# Side-chain swaps in a minibinder against a Nudix hydrolase domain-containing protein

The target is a Nudix hydrolase domain-containing protein.

Target sequence: MTRLPLANNDASASPVKACPVVLRHKSELQILAFEHPLAGLQLIKGSIEPGELPAEAALRELWEESGIQVPEWPVDLGTWVSGYQEQVWSMHLCESAYELPEGWVHRTTDGGGLEFRFFWYPLGRAASSQWHWVFREALKVIHDRVRRMG

Starting binder: QDLLDRFRTEAARNALKRSMREFYQRLLELAAIKSRGLAAWRARSGGRDAPEIAFDEYDVGKERAIAEEFLRRPDGMTARELLDFFERHFI

Predicted structure:
């Protein structure tokens, strides 16, 4: 069984954002993150479209923002009531079938054409103010939920 | 720590305004190019939408409206209004 128990969900709200979580284990557990040219360090997330399942949105946002396509349906990491702009996030662990690069730049397909610089961040590292507070909290939630899997 | 701290000085906020103006001006230019290409495709295809083209039009339309809102009033925004606008659309 690859699905997390629902006991880790914030059960009171329907999600509006999907967050694809990509992990790797080198010398330590790391999460895929990127530098936004204007906003600093972020995790991938995006709005769930009408008629779209949260997991579908996670895979779509992963492709759109990073260029990564994964072959497996994501593992549900549960929902999170972020407290930011009333956003509820649905978090999904997306497993790549192959090793991803140490870093790369992806030019998004959205109207702005921004260049996102991808890198790997140690999941247990305390996040600095280079991260907006919502992503600092998301990192803590993801770390806690991932630790409960192992 | 917070965006307010990051953009605490007037100089930092002015630099942000310039970067956002350049970004939204580029976005409007790209939107116009995409809209012309979509219109040409629709004229040749007898009005049928391709899913990929229709999806791009949706994204372009939303981004165009945001860009037009920003570009009307960048010098008239208070520091709070600027940072609220940035948070709404870039976080």
């Amino acid at each position: 069984m690859t699905r997390l128990p629902l006991a880790n969900n914030d059960a009171s709200a329907s999600p509006v954002k999907a967050c694809p979580v990509v992990l790797r284990h080198k010398s330590e557990l790391q999460i895929l993150a990127f530098e936004h040219p204007l906003a600093g360090l972020q995790l991938i997330k995006g709005s769930i479209e009408p008629g779209e399942l949260p997991a579908e949105a996670a895979l779509r946002e992963l492709w759109e923002e990073s260029g990564i396509q994964v072959p497996e349906w994501p593992v549900d990491l549960g929902t999170w009531v972020s407290g930011y702009q009333e956003q509820v996030w649905s978090m999904h662990l997306c497993e790549s079938a192959y090793e991803l690069p140490e870093g790369w730049v992806h030019r998004t397909t959205d109207g702005g054409g921004l260049e996102f610089r991808f890198f790997w961040y140690p999941l247990g590292r305390a996040a600095s103010s280079q991260w907006h507070w919502v992503f600092r909290e998301a990192l803590k939630v993801i770390h806690d939920r991932v630790r409960r899997m192992g | 720590q917070d965006l307010l701290d990051r953009f605490r000085t007037e100089a930092a906020r002015n630099a942000l305004k310039r970067s956002m103006r350049e970004f939204y001006q580029r976005l409007l230019e790209l939107a116009a190019i995409k809209s012309r290409g979509l219109a040409a495709w629709r004229a040749r295809s007898g009005g049928r939408d391709a899913p990929e083209i229709a999806f791009d039009e949706y994204d372009v339309g939303k981004e165009r409206a945001i860009a037009e809102e920003f570009l009307r009033r960048p010098d008239g925004m208070t520091a709070r209004e600027l940072l609220d606008f940035f948070e709404r659309h870039f976080i």

All structures and binding effects here are computed predictions, and none is a laboratory measurement.

1. The first variant swaps L to F at position 3, in the binder's first helix. The starting design, our initial reference, has no reliably placed complex, so the leucine's contacts are unknown. The variant comes out far ahead in the prediction and becomes the reference. F3 rests against target A39, G40, Q130 and H132, suggesting that a broad ring spans this patch well enough to settle the binder.

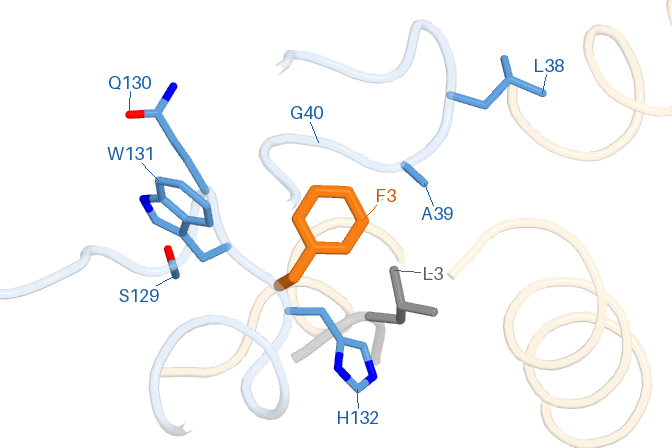
L to F at binder position 3, with the old side chain gray, the new one orange and target residues including A39, G40, Q130 and H132 blue. Here and below, any dashes link polar atoms that lie close in one sampled model; the text counts only contacts that most of the models share.

2. Next come E to L at position 63 and F to S at position 90. Binder E63, in helix 3, hydrogen-bonds to the backbone of target G111. F90, in the binder's tail, lies against target H36 and L38 and hydrogen-bonds through its backbone to Q42. The predicted loss is large, and neither swap is kept. The binder's placement becomes uncertain; losing either the polar contact or the aromatic packing could be responsible.

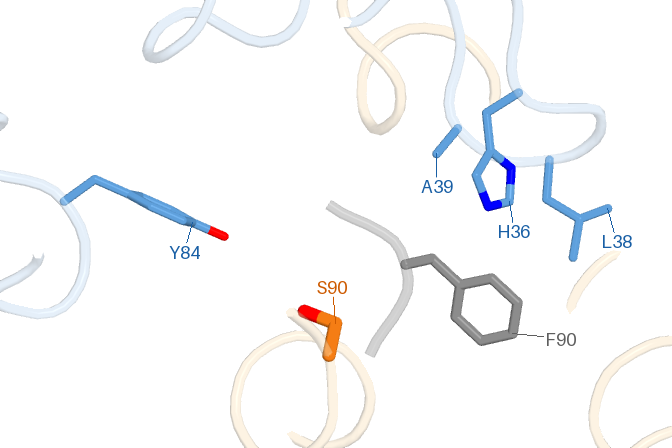
F to S at binder position 90, beside target H36, L38, A39 and Y84.

3. This variant combines D to V at position 2 with L to Q at position 27. Binder D2 forms a salt bridge with target R136, touches W133 and hydrogen-bonds to its backbone. Binder L27, in helix 2, contacts target G111. The pair is expected to make a much weaker binder, so the reference stands. V2 has no lasting contact, Q27 hydrogen-bonds to the backbone of target G112, and the binder shifts, breaking its E87 backbone bond to target Y84. Removing the aspartate is a plausible cause, though it is not isolated here.

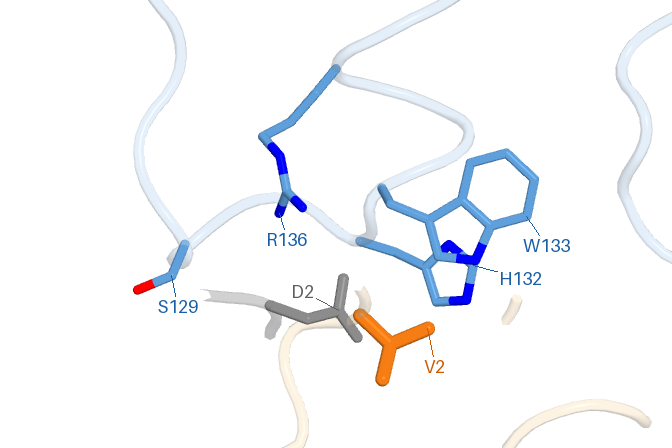
D to V at binder position 2, near target S129, W133 and R136.

4. Here the swaps are F to D at position 3 and F to N at position 90. The first ring contacts target A39, G40, Q130 and H132, and the second H36 and L38. This variant falls far behind in the prediction and is dropped. No dependable binding arrangement emerges, probably because small polar groups cover less surface and are costly to take out of water.

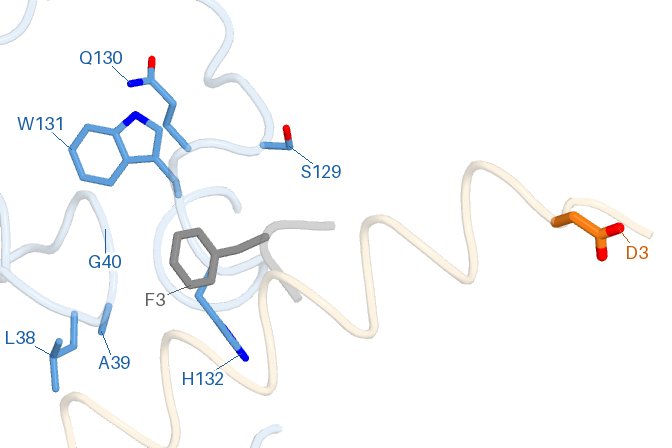
F to D at binder position 3, with target A39, G40, Q130 and H132.

5. Swapping F to I at position 3 replaces the same ring with a branched hydrophobic side chain. The result is a predicted loss, and F3 stays. I3 still meets target A39, Q130 and H132 and adds a backbone hydrogen bond with S129, but misses G40. Binder R6 also loses its bond to the target S129 backbone. Shape seems to matter here beyond simple hydrophobicity.

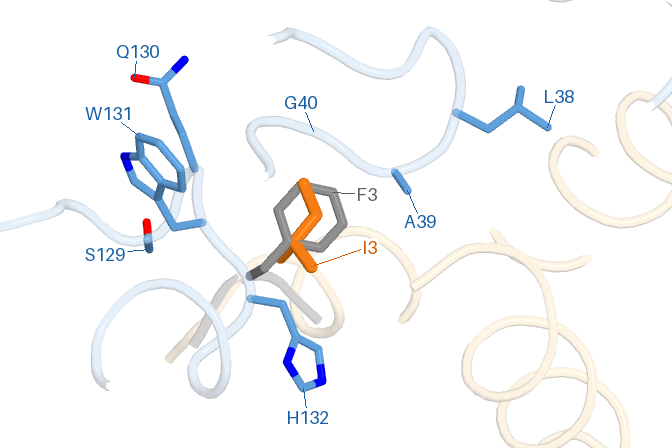
F to I at binder position 3, with target A39, G40, S129 and H132.

6. The swap of D to R at position 59 changes a helix 3 residue that has no persistent contact with the target. This variant is expected to be a stronger binder and takes over as the reference. R59 forms salt bridges with target E49, E64 and D110, despite the target's positive R60 nearby. Binder F55 gains contact with target E52 and R60, and binder Y58 with target P50. A long positive side chain likely suits this acidic patch better than a short negative one.

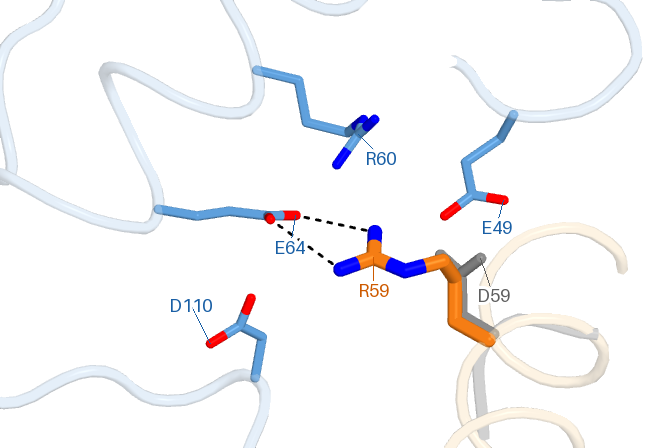
D to R at binder position 59, among target E49, R60, E64 and D110.

7. Now D to T at position 2 is tried alone. In the reference, this aspartate pairs with target R136. The prediction shows a large loss, so D2 is retained. The complex can no longer be modelled with confidence. Threonine is polar but neutral, which suggests that the carboxylate matters, through its charge or its hydrogen bonding.

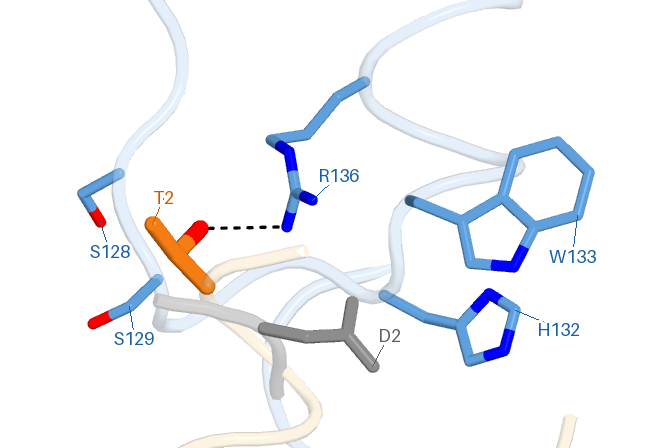
D to T at binder position 2, near target S129, W133 and R136.

8. This variant pairs R to N at position 6 with S to Y at position 19. Binder R6, in helix 1, hydrogen-bonds to the backbone of target S129, and binder S19, in helix 2, touches target L38. It comes out behind in the prediction and is set aside. Y19 still touches L38, while N6 makes no stable contact. Asparagine may be too short to reach the target, although the bulkier tyrosine could contribute.

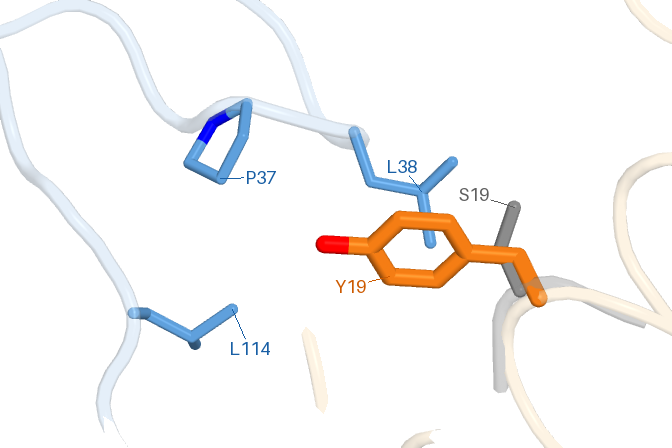
S to Y at binder position 19, beside target P37, L38 and L114.

9. The next swap is L to P at position 4, a helix 1 residue that only grazes target H132. A much weaker binder is expected, and the leucine stays. The variant has no trustworthy docked position. Proline lacks the backbone NH and restricts the chain, so it may distort the segment carrying binder D2 and F3.

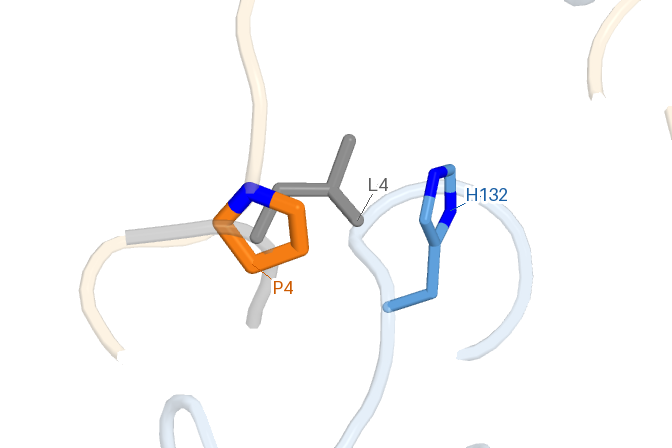
L to P at binder position 4, next to target H132.

10. With I to T at position 91, the binder's last residue changes. Isoleucine nestles against target Y84, H132 and F135, and its backbone hydrogen-bonds to target K45. The variant lands far behind in the prediction and is discarded. Its binding geometry is unresolved, but a smaller side chain bearing a hydroxyl is probably a poor match for these aromatic neighbours.

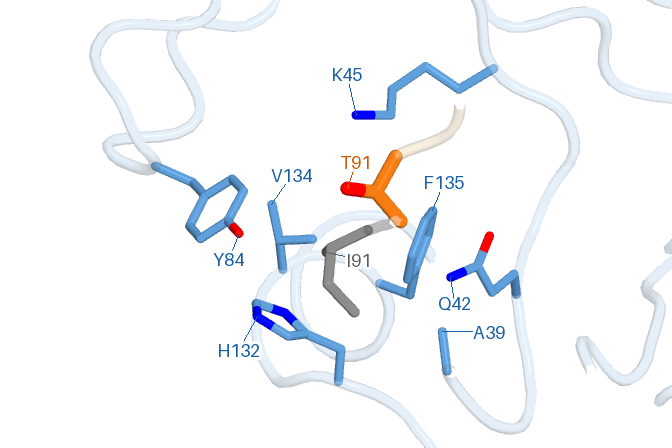
I to T at binder position 91, with target K45, Y84, H132 and F135.

11. In helix 3, Y to V at position 58 replaces a ring that leans on target P50. Predicted binding is essentially unchanged, and the reference keeps its tyrosine. V58 has no consistent partner, and binder F55 and R59 lose their packing against target E52, R60 and E49. These packing contacts apparently add little.

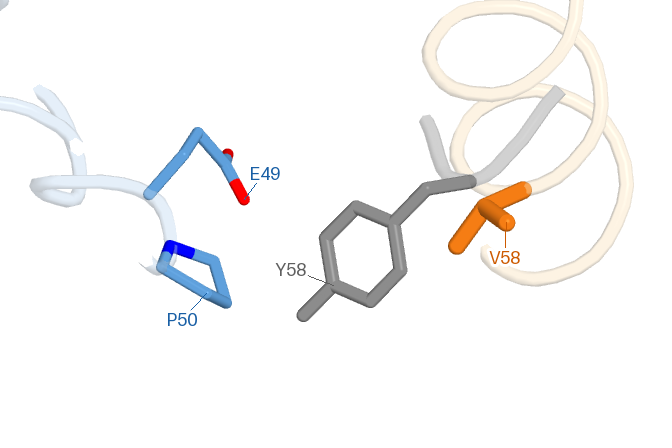
Y to V at binder position 58, near target E49 and P50.

12. In helix 4, the swap is E to T at position 87. The glutamate hydrogen-bonds to target Y84 and H132, and also holds Y84 through packing and a backbone bond. A large predicted loss follows, leaving the reference as it is. The binder is no longer placed reliably. Threonine likely cannot reach the same partners, and its branching near the backbone is less favorable in a helix.

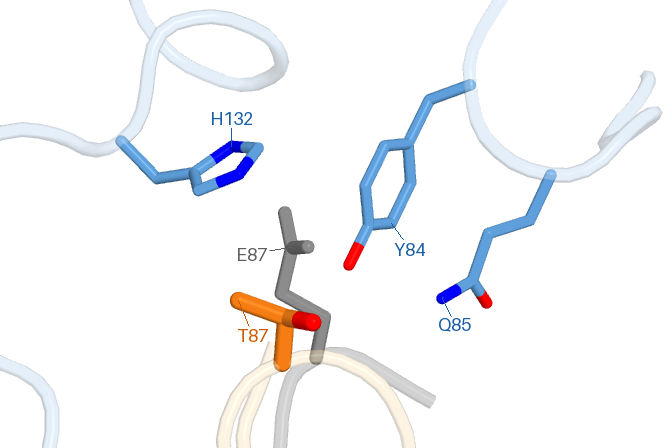
E to T at binder position 87, beside target Y84, Q85 and H132.

13. Two tyrosines enter together: R to Y at position 6 and I to Y at position 91. Binder R6 bonds to the target S129 backbone, while binder I91 sits against target Y84, H132 and F135. The variant is expected to bind much more weakly and is not carried forward. No convincing complex is predicted. Tyrosine may be too large for the terminal site, but the missing arginine could matter as well.

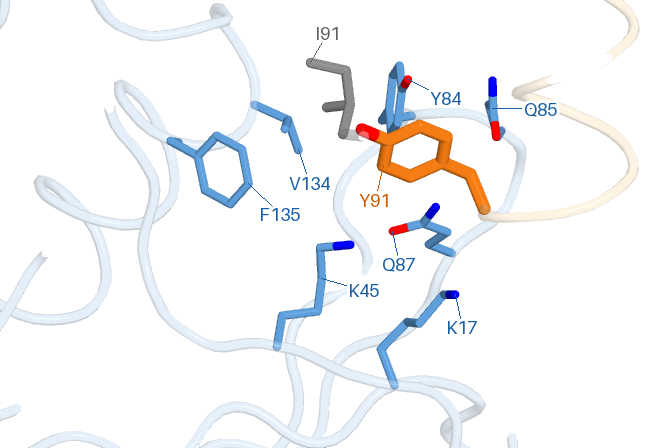
I to Y at binder position 91, with target K45, Y84, V134 and F135.

14. This variant makes M to V at position 20 and R to K at position 88. Binder M20 just brushes target L38, and binder R88 is similarly marginal against target Y84 and Q85. The prediction puts it far behind, and both swaps are dropped. Confidence in the binder's placement disappears, which such light contacts do not explain.

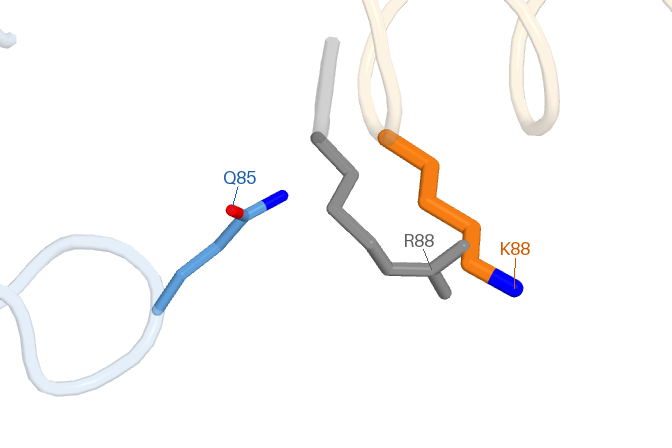
R to K at binder position 88, next to target Q85.

15. Next are K to R at position 62 and I to V at position 91. Binder K62 forms a salt bridge with target E49, and binder I91 contacts target K45, Y84, H132 and F135. Together they give a predicted loss, so the reference holds. Both new residues keep those partners. Binder F55 and R59 lose some packing, but the same losses are tolerated in variant 11. Valine may fill the aromatic site less fully, though the contacts do not settle the cause.

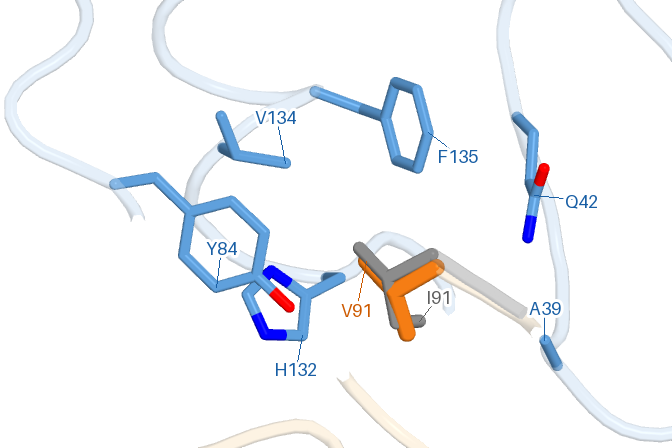
I to V at binder position 91, among target Y84, H132, V134 and F135.

16. Helix 2 receives F to Y at position 23 and L to A at position 27. Binder F23 lies on target G111, G112 and L114, and binder L27 on target G111. The variant comes out ahead in the prediction, and both swaps join the reference. Y23 keeps the ring's contacts, adds target G113 and hydrogen-bonds to the G112 backbone, while A27 still touches G111. Binder D2 and F3 gain hydrogen bonds to target S129, as F3 leaves target A39, G40 and Q130. The glycine-rich loop exposes backbone that plausibly suits a hydroxyl, and alanine may allow a closer approach, but neither swap is tested alone.

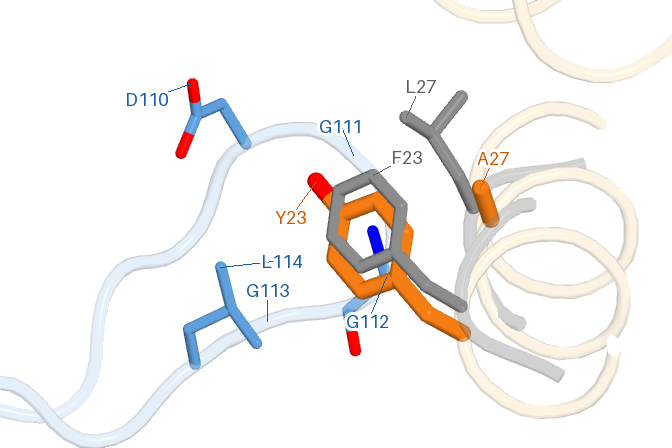
F to Y at binder position 23 and L to A at position 27, along target residues D110 to L114.

17. This variant joins R to G at position 26 with E to P at position 87. Binder R26 hydrogen-bonds to the backbone of target G112 and G113, and binder E87 engages target Y84 and H132. The predicted loss is large, and neither swap is adopted. Where the binder sits becomes unclear. Both swaps remove hydrogen-bonding side chains and introduce residues that tend to destabilize helices, so contacts and fold may suffer together.

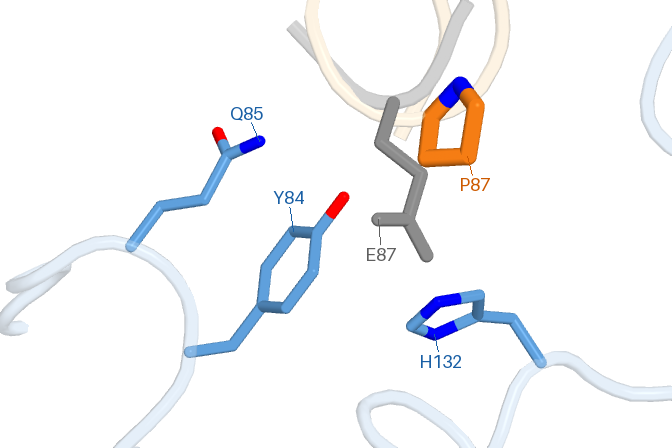
E to P at binder position 87, beside target Y84, Q85 and H132.

The best design overall is variant 16, which is expected to be a much stronger binder than the start. It carries L to F at position 3, F to Y at position 23, L to A at position 27 and D to R at position 59.

Final binder: QDFLDRFRTEAARNALKRSMREYYQRALELAAIKSRGLAAWRARSGGRDAPEIAFDEYRVGKERAIAEEFLRRPDGMTARELLDFFERHFI

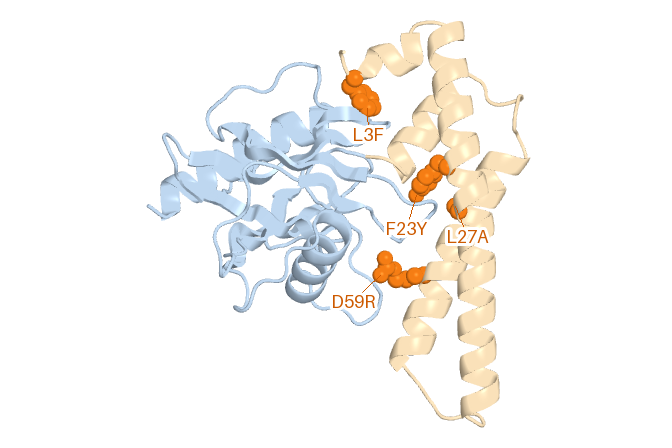
The whole final complex, with the target pale blue, the binder pale orange and side chains that differ from the start as orange spheres.

For this target, the predictions favor well-fitted hydrophobic residues at both ends of the binder. Phenylalanine at position 3, against target H132, beats leucine and isoleucine. Isoleucine at position 91 suits target Y84, H132 and F135. Binder F90 covers target H36 and L38, although it is only ever replaced alongside another residue.

Beside these anchors, the predictions favor aspartate at binder position 2, near target S129 or R136, and glutamate at position 87, facing target Y84 and H132. Arginine at position 59 complements the target's acidic patch, pairing with target E64 in the final model while binder K62 pairs with target E49. Along the target's glycine-rich loop, binder Y23 and A27 are favored as a pair, with Y23 and R26 hydrogen-bonding to the loop's backbone.

Binder position 58 tolerates valine. The predictions argue against small polar residues at the hydrophobic anchors, removing the carboxylates at positions 2 and 87, and placing proline in the helices that carry the interface.